User: The target is an HTH gntR-type domain-containing protein from a Marinimicrobia bacterium.

Target sequence: MTTNIKYNKIDASPKIYENIVNSIRGLIETGELKKGERLPSERKLSDQFGVSRTAVREAIKSLNEIGVLDVQVGRGTFVSKDASTKLIDKMGLLMMMESVNTSDLHEVRQVLEIPIIRLAALNRKQKNIENLEKLLEEMKKNIDKPEVFIKADTNFHLELARATQNTVFYILINTIVTILQNAREFILQFDKEEYKKAIFYHGEILRYVTNEDSDGAELSMKAHLKHVGDTLEMTSKK

Starting minibinder: MTEEQLERYRRINREFVKRFARIAKDYVESYLASGGKNAFELMEKFIRGLQELRDDYQEAMERFRRKVEEEQ

Expert: All structures and binding outcomes here are computed, not measured, and may be mistaken.

User: Binder Y9, in helix 1, hydrogen-bonds to target E98. What does Y9K do to predicted binding?

Expert: Improvement, and a large one. K9 forms a salt bridge with target E98, whose backbone also gains a hydrogen bond from binder N13. Pairing opposite charges probably explains the gain. This mutant becomes the template, the design on which replacements are made.

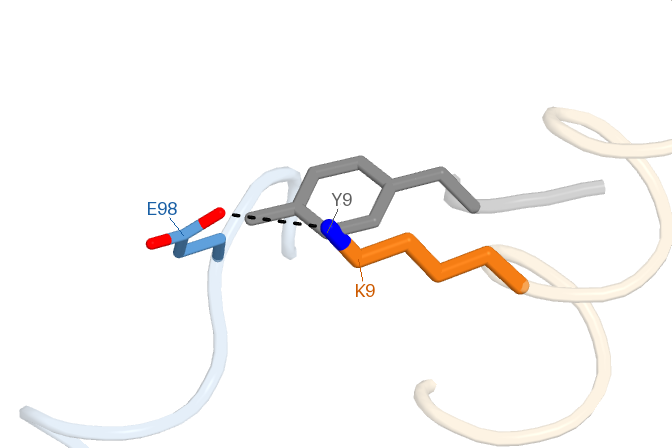
Y9K beside target E98, with the old side chain gray, the new one orange and the target blue. In every panel, a dashed line is a polar contact in that particular model; only those that persist from model to model count as bonds in the text.

User: Binder V17, in helix 1, touches target M97 and D104. True or false: V17F and the template are predicted to bind about equally?

Expert: False; the mutant is predicted to bind worse. The ring keeps those neighbors and reaches target V100 and L105, but binder A21 loses target V108. Its bulk may disturb how the helix sits. The template stays.

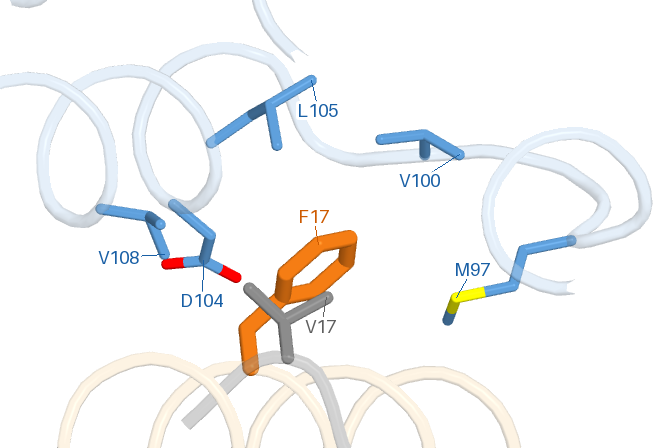
V17F among target M97, V100, D104, L105 and V108.

User: In binder helix 2, M43 rests on target V168, and Y57 on target L93 and M97. What affinity change is expected for M43E+Y57W?

Expert: A predicted increase. E43 hydrogen-bonds to target S84, while W57 lies against target M91, L94, M95 and V100. Both the polar bond and the broad ring on a hydrophobic patch plausibly help, though their shares cannot be separated. Both replacements join the template.

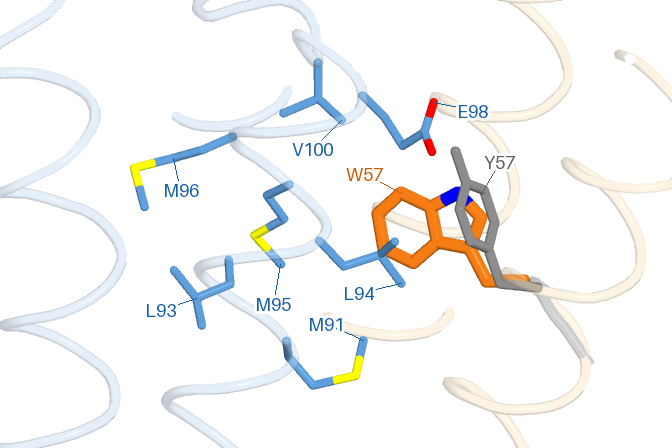
Y57W with target M91, L93, L94, M95, M96, E98 and V100.

User: Binder A24, in helix 1, touches target L112, and F40, in helix 2, covers target R25, I28, E29 and V68. What is the predicted effect of A24S+F40A?

Expert: Negligible. S24 keeps target L112 and adds L172, while A40 only grazes target I28, E29 and G31. New contacts nearby, including a hydrogen bond from binder Q51 to target R25, may offset the missing ring. Neither replacement is kept.

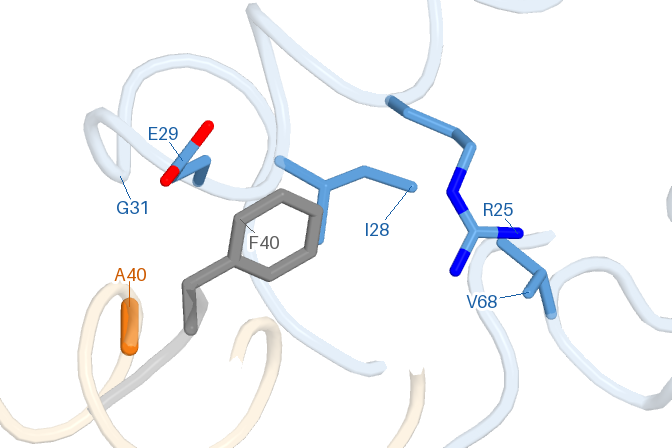
F40A with target R25, I28, E29, G31 and V68.

User: Binder K18, in helix 1, has no consistent partner, while E43 bonds to target S84. K18R+E43A should bind about as well as the template: true or false?

Expert: False; modelled binding is weaker. R18 gains a salt bridge to target E107, but A43 cannot hydrogen-bond to target S84 through its side chain. That loss may outweigh the new charge pair. The template is unchanged.

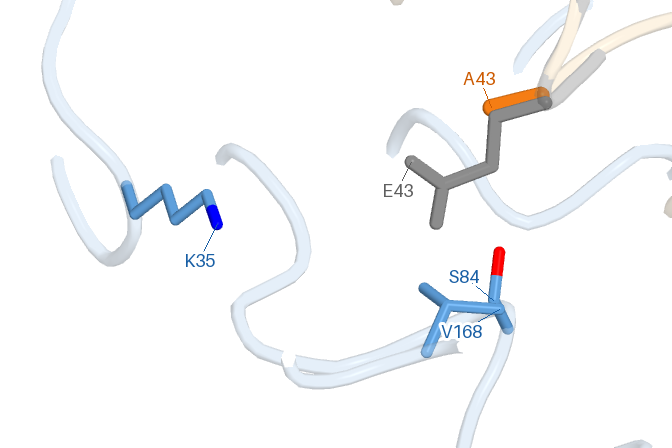
E43A with target K35, S84 and V168.

User: Binder L32, in helix 1, meets target P115 and L119, and F40 covers the patch around target I28. How is affinity expected to change with L32A+F40E?

Expert: Hardly at all in the prediction. A32 retains target L119, and E40 has no lasting contact. Binder Y27 and Y31 pick up target N166, which may compensate, or the lost packing may simply matter little. The template stands.

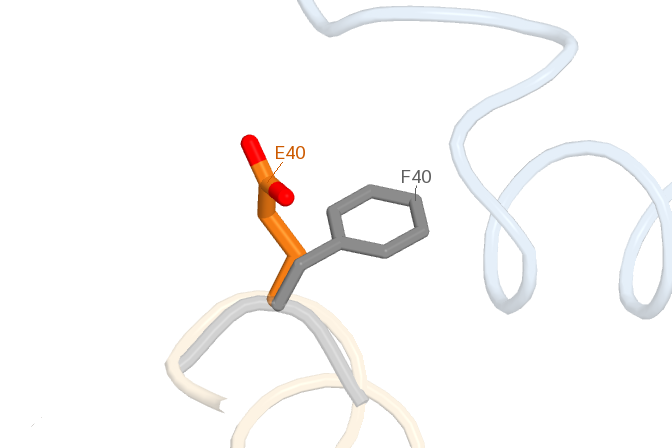
F40E, with the old binder overlaid on the new pose and no target residue near enough to draw.

User: N13Y+F40D replaces that same ring along with binder N13, the helix 1 residue bonded to the backbone of target E98. A verdict on the predicted consequence?

Expert: Decline. Y13 leans on target E98 without the hydrogen bond, D40 merely brushes target E29 and K35, and binder W57 loses target M91, M95 and V100. Since other mutants tolerate losing F40, disruption around position 13 is a plausible cause, though it is not isolated. The pair is dropped.

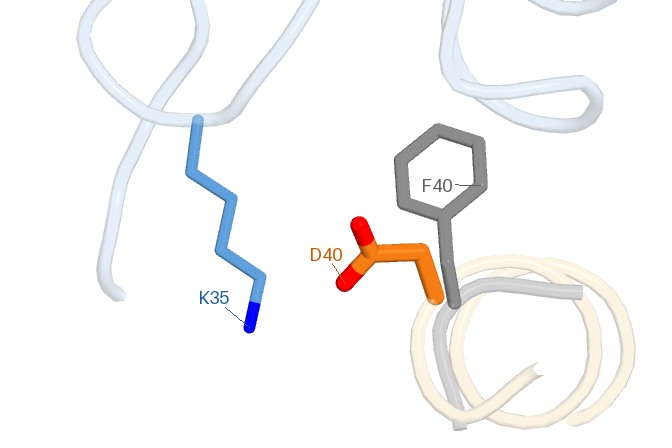
F40D near target K35, with the old binder overlaid on the new pose.

User: In binder helix 2, E44 forms a salt bridge with target R25 and touches V68, while F46 sits against target I88, V168 and L172. Is it true that E44K+F46K leaves predicted binding about the same?

Expert: No; it is predicted to bind far worse. The binder shifts, K44 hydrogen-bonds to target Y17 and S62, and K46 finds no stable partner. Reversing the charge beside an arginine and offering lysine to a hydrophobic patch could both be costly. The template stays.

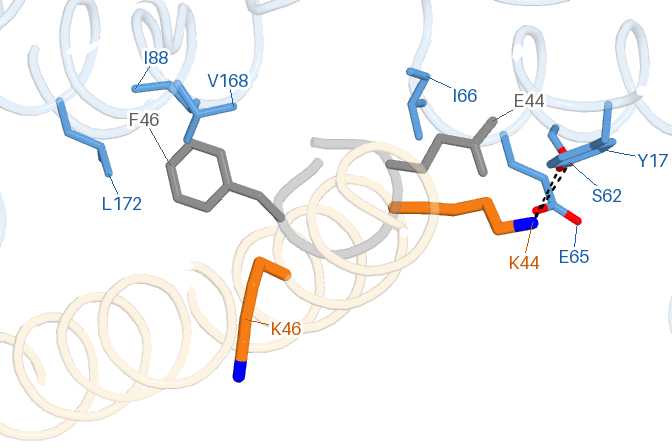
E44K+F46K with target Y17, S62, E65, I66, I88, V168 and L172.

User: In binder helix 1, A24 faces target L112, and V28 faces target P115, I116 and F169. What is the expected affinity change for A24M+V28M?

Expert: A large predicted decrease. M24 adds target V108 and L172, and M28 adds target V111 and L112, yet binder F20 loses target M91 and binder L32 loses target P115. The longer side chains may overfill a closely fitted surface. Neither is carried forward.

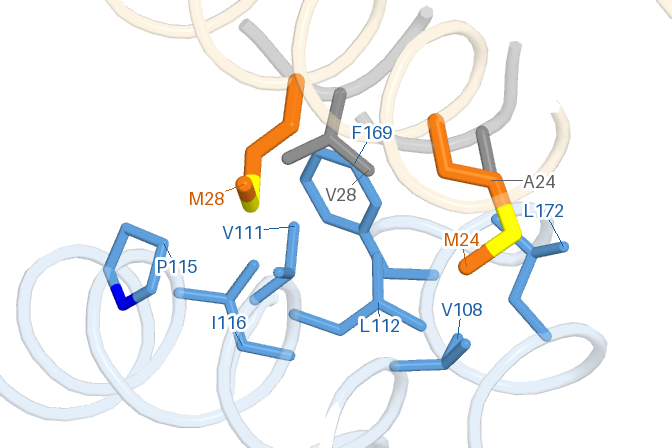
A24M+V28M among target V108, V111, L112, P115, I116, F169 and L172.

User: Binder A21, in helix 1, touches target V108, and E41, in helix 2, lies near the like-charged target E29. Sum up the predicted effect of A21L+E41R.

Expert: Decline. L21 reaches target E107, V108 and V111, while R41 skims target E18. The binder repositions, and its F20 loses target M91 and M95. Crowding by leucine may outweigh any relief from charge repulsion. The template is retained.

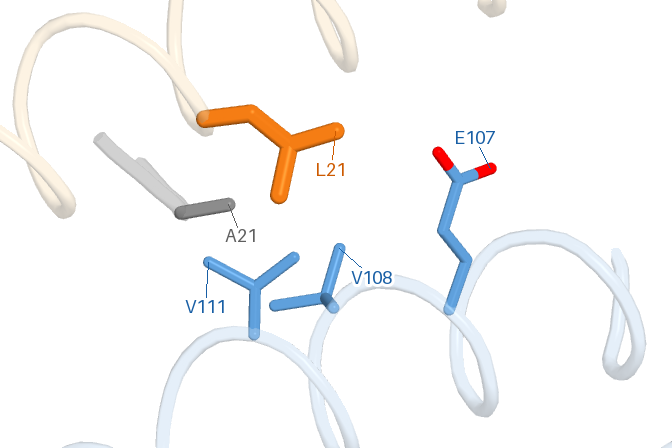
A21L with target E107, V108 and V111.

User: Binder L50, in helix 2, rests against target L87. True or false: L50A roughly matches the template in predicted binding?

Expert: False; computed binding weakens. A50 touches target M91 instead, the pose moves, and binder N13 loses its bond to the backbone of target E98. Leucine's hydrophobic bulk probably helps seat the helix, and the template keeps it.

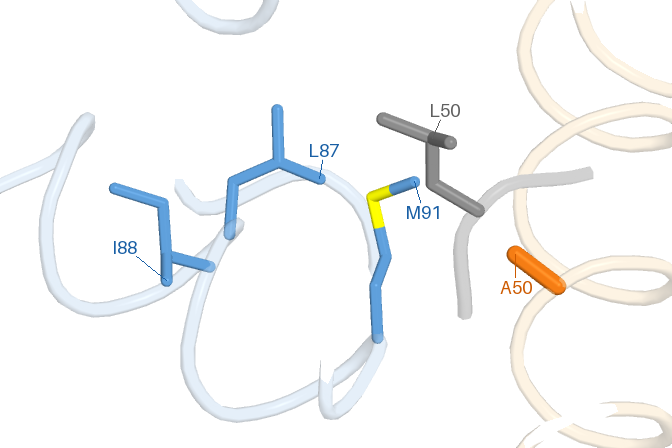
L50A with target L87, I88 and M91.

User: Binder F20, in helix 1, nestles among target M91, M95, V108 and L172, and F40 lies over the target's I28 patch. What should happen to affinity with F20V+F40K?

Expert: It is predicted to fall sharply. V20 makes only glancing contact with target L93, M96, M97 and L172, K40 has no regular partner, and the binder shifts. Valine likely cannot fill the ring's space, although lysine may add to the loss. The mutant is set aside.

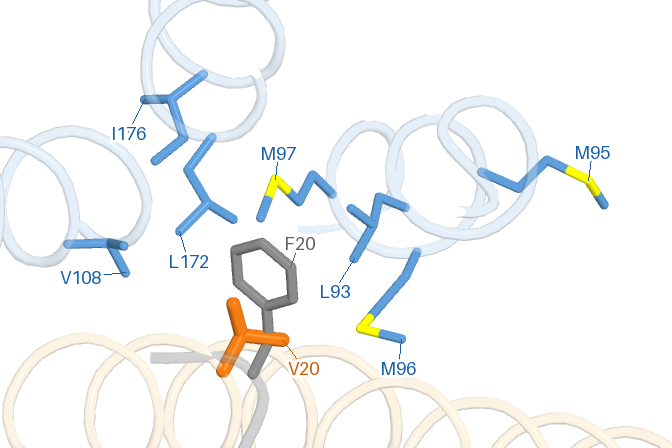
F20V with target L93, M95, M96, M97, V108, L172 and I176.

User: Binder E43 bonds to target S84, and binder L50 touches target L87. Which word describes the predicted consequence of E43R+L50A?

Expert: Decline, a steep one. R43 lies against target I66 and V168, A50 meets target M91, and the pose changes. L50A alone costs less, so arginine appears to add harm, perhaps through its length and the lost hydrogen bond. The template stays.

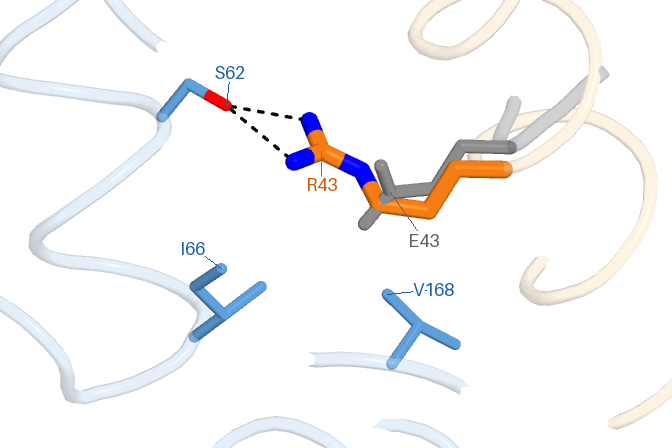
E43R near target S62, I66 and V168, with the old binder overlaid on the new pose.

User: In binder helix 2, R54 touches target L87 and M91 close to the positive K90, and M61 touches target E98. R54L+M61L should bind much like the template: true or false?

Expert: False; it is predicted to bind better. L54 and L61 keep those packing partners, and binder F16 gains target M91 and M95. Leucine at 54 plausibly preserves hydrophobic contact without repelling target K90, but M61L may contribute too. Both enter the template.

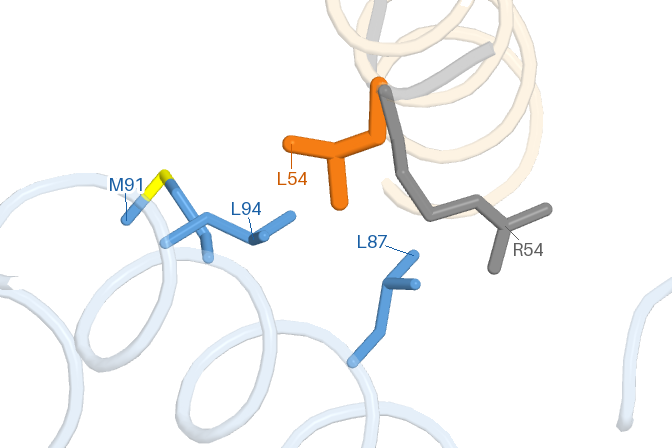
R54L with target L87, M91 and L94.

User: In binder helix 1, F20 contacts target M91, M95, V108 and L172, and Y27 contacts target V168 and F169. What affinity change is expected from F20E+Y27V?

Expert: A large predicted drop. E20 keeps only target M91, and V27 only target F169. Placing a carboxylate among hydrophobic side chains is probably expensive, and shrinking Y27 removes further packing. Neither replacement is adopted.

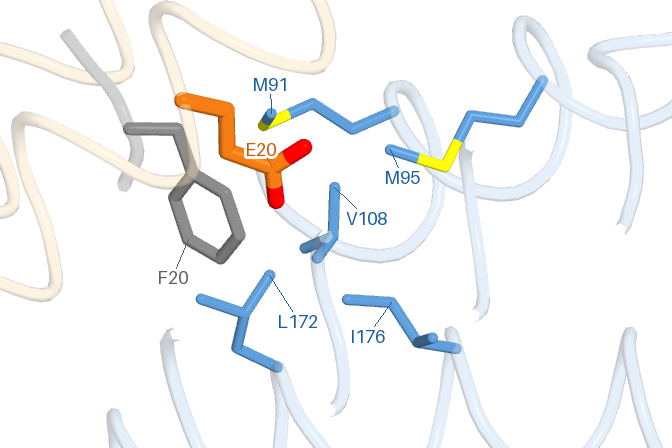
F20E with target M91, M95, V108, L172 and I176.

User: F20A+F40L takes binder rings from that same hydrophobic cluster and from target R25, I28, E29 and V68. What is the predicted binding consequence?

Expert: Decline. A20 makes no persistent contact, and L40 holds only target I28. The vacancy at position 20 is the likelier cause, though the contacts do not explain why this loss is milder than with F20V+F40K. The template is unchanged.

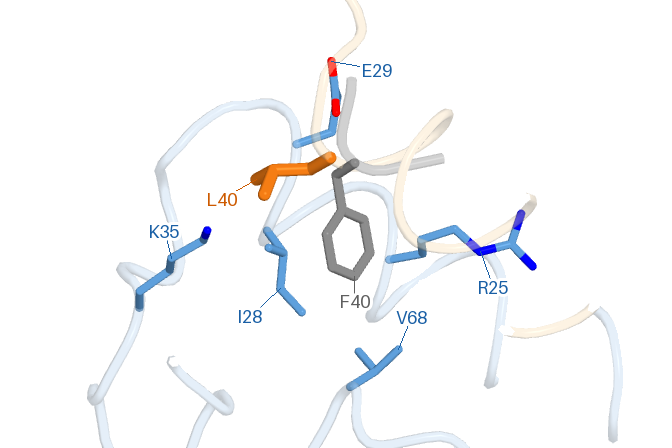
F40L with target R25, I28, E29, K35 and V68.

User: Which design comes out best, and what does this target want from a binder?

Expert: The best carries Y9K+M43E+R54L+Y57W+M61L. It is predicted to bind far better than the start, with a confidently modelled interface.

Its sequence: MTEEQLERKRRINREFVKRFARIAKDYVESYLASGGKNAFELEEKFIRGLQELLDDWQEALERFRRKVEEEQ

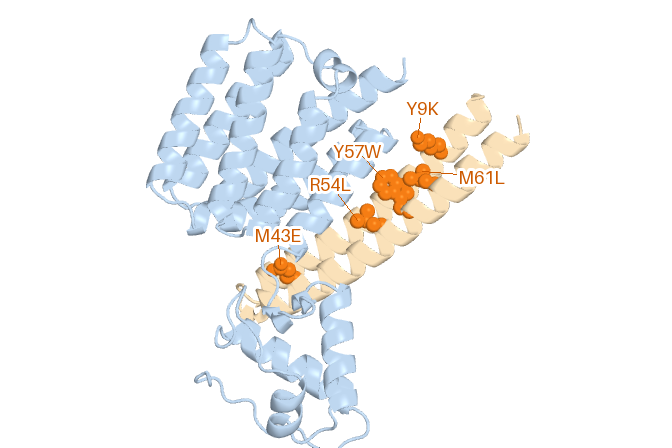
The final complex, with the target pale blue, the binder pale orange and the side chains of Y9K+M43E+R54L+Y57W+M61L as orange spheres.

The predictions favor substantial hydrophobic side chains along the target surface formed by L87, M91, L94, M95, V108 and L172. The binder supplies aromatic rings at 20, 46 and 57 and leucines at 50 and 54, although only L50 is tested alone among these.

Around that core, they favor matched polar groups: binder K9 and N13 with target E98, binder E43 with target S84, and binder E44 with target R25. The positive charge at 9 has the clearest support. Binder positions 17, 21, 24 and 28 appear to suit compact side chains, while 32 and 40 tolerate some substitution despite their contacts.

The predictions argue against putting charges into the hydrophobic core, shrinking F20 or L50, breaking the polar pairs, or enlarging the compact residues of helix 1, where touching more of the target can come with weaker modelled binding.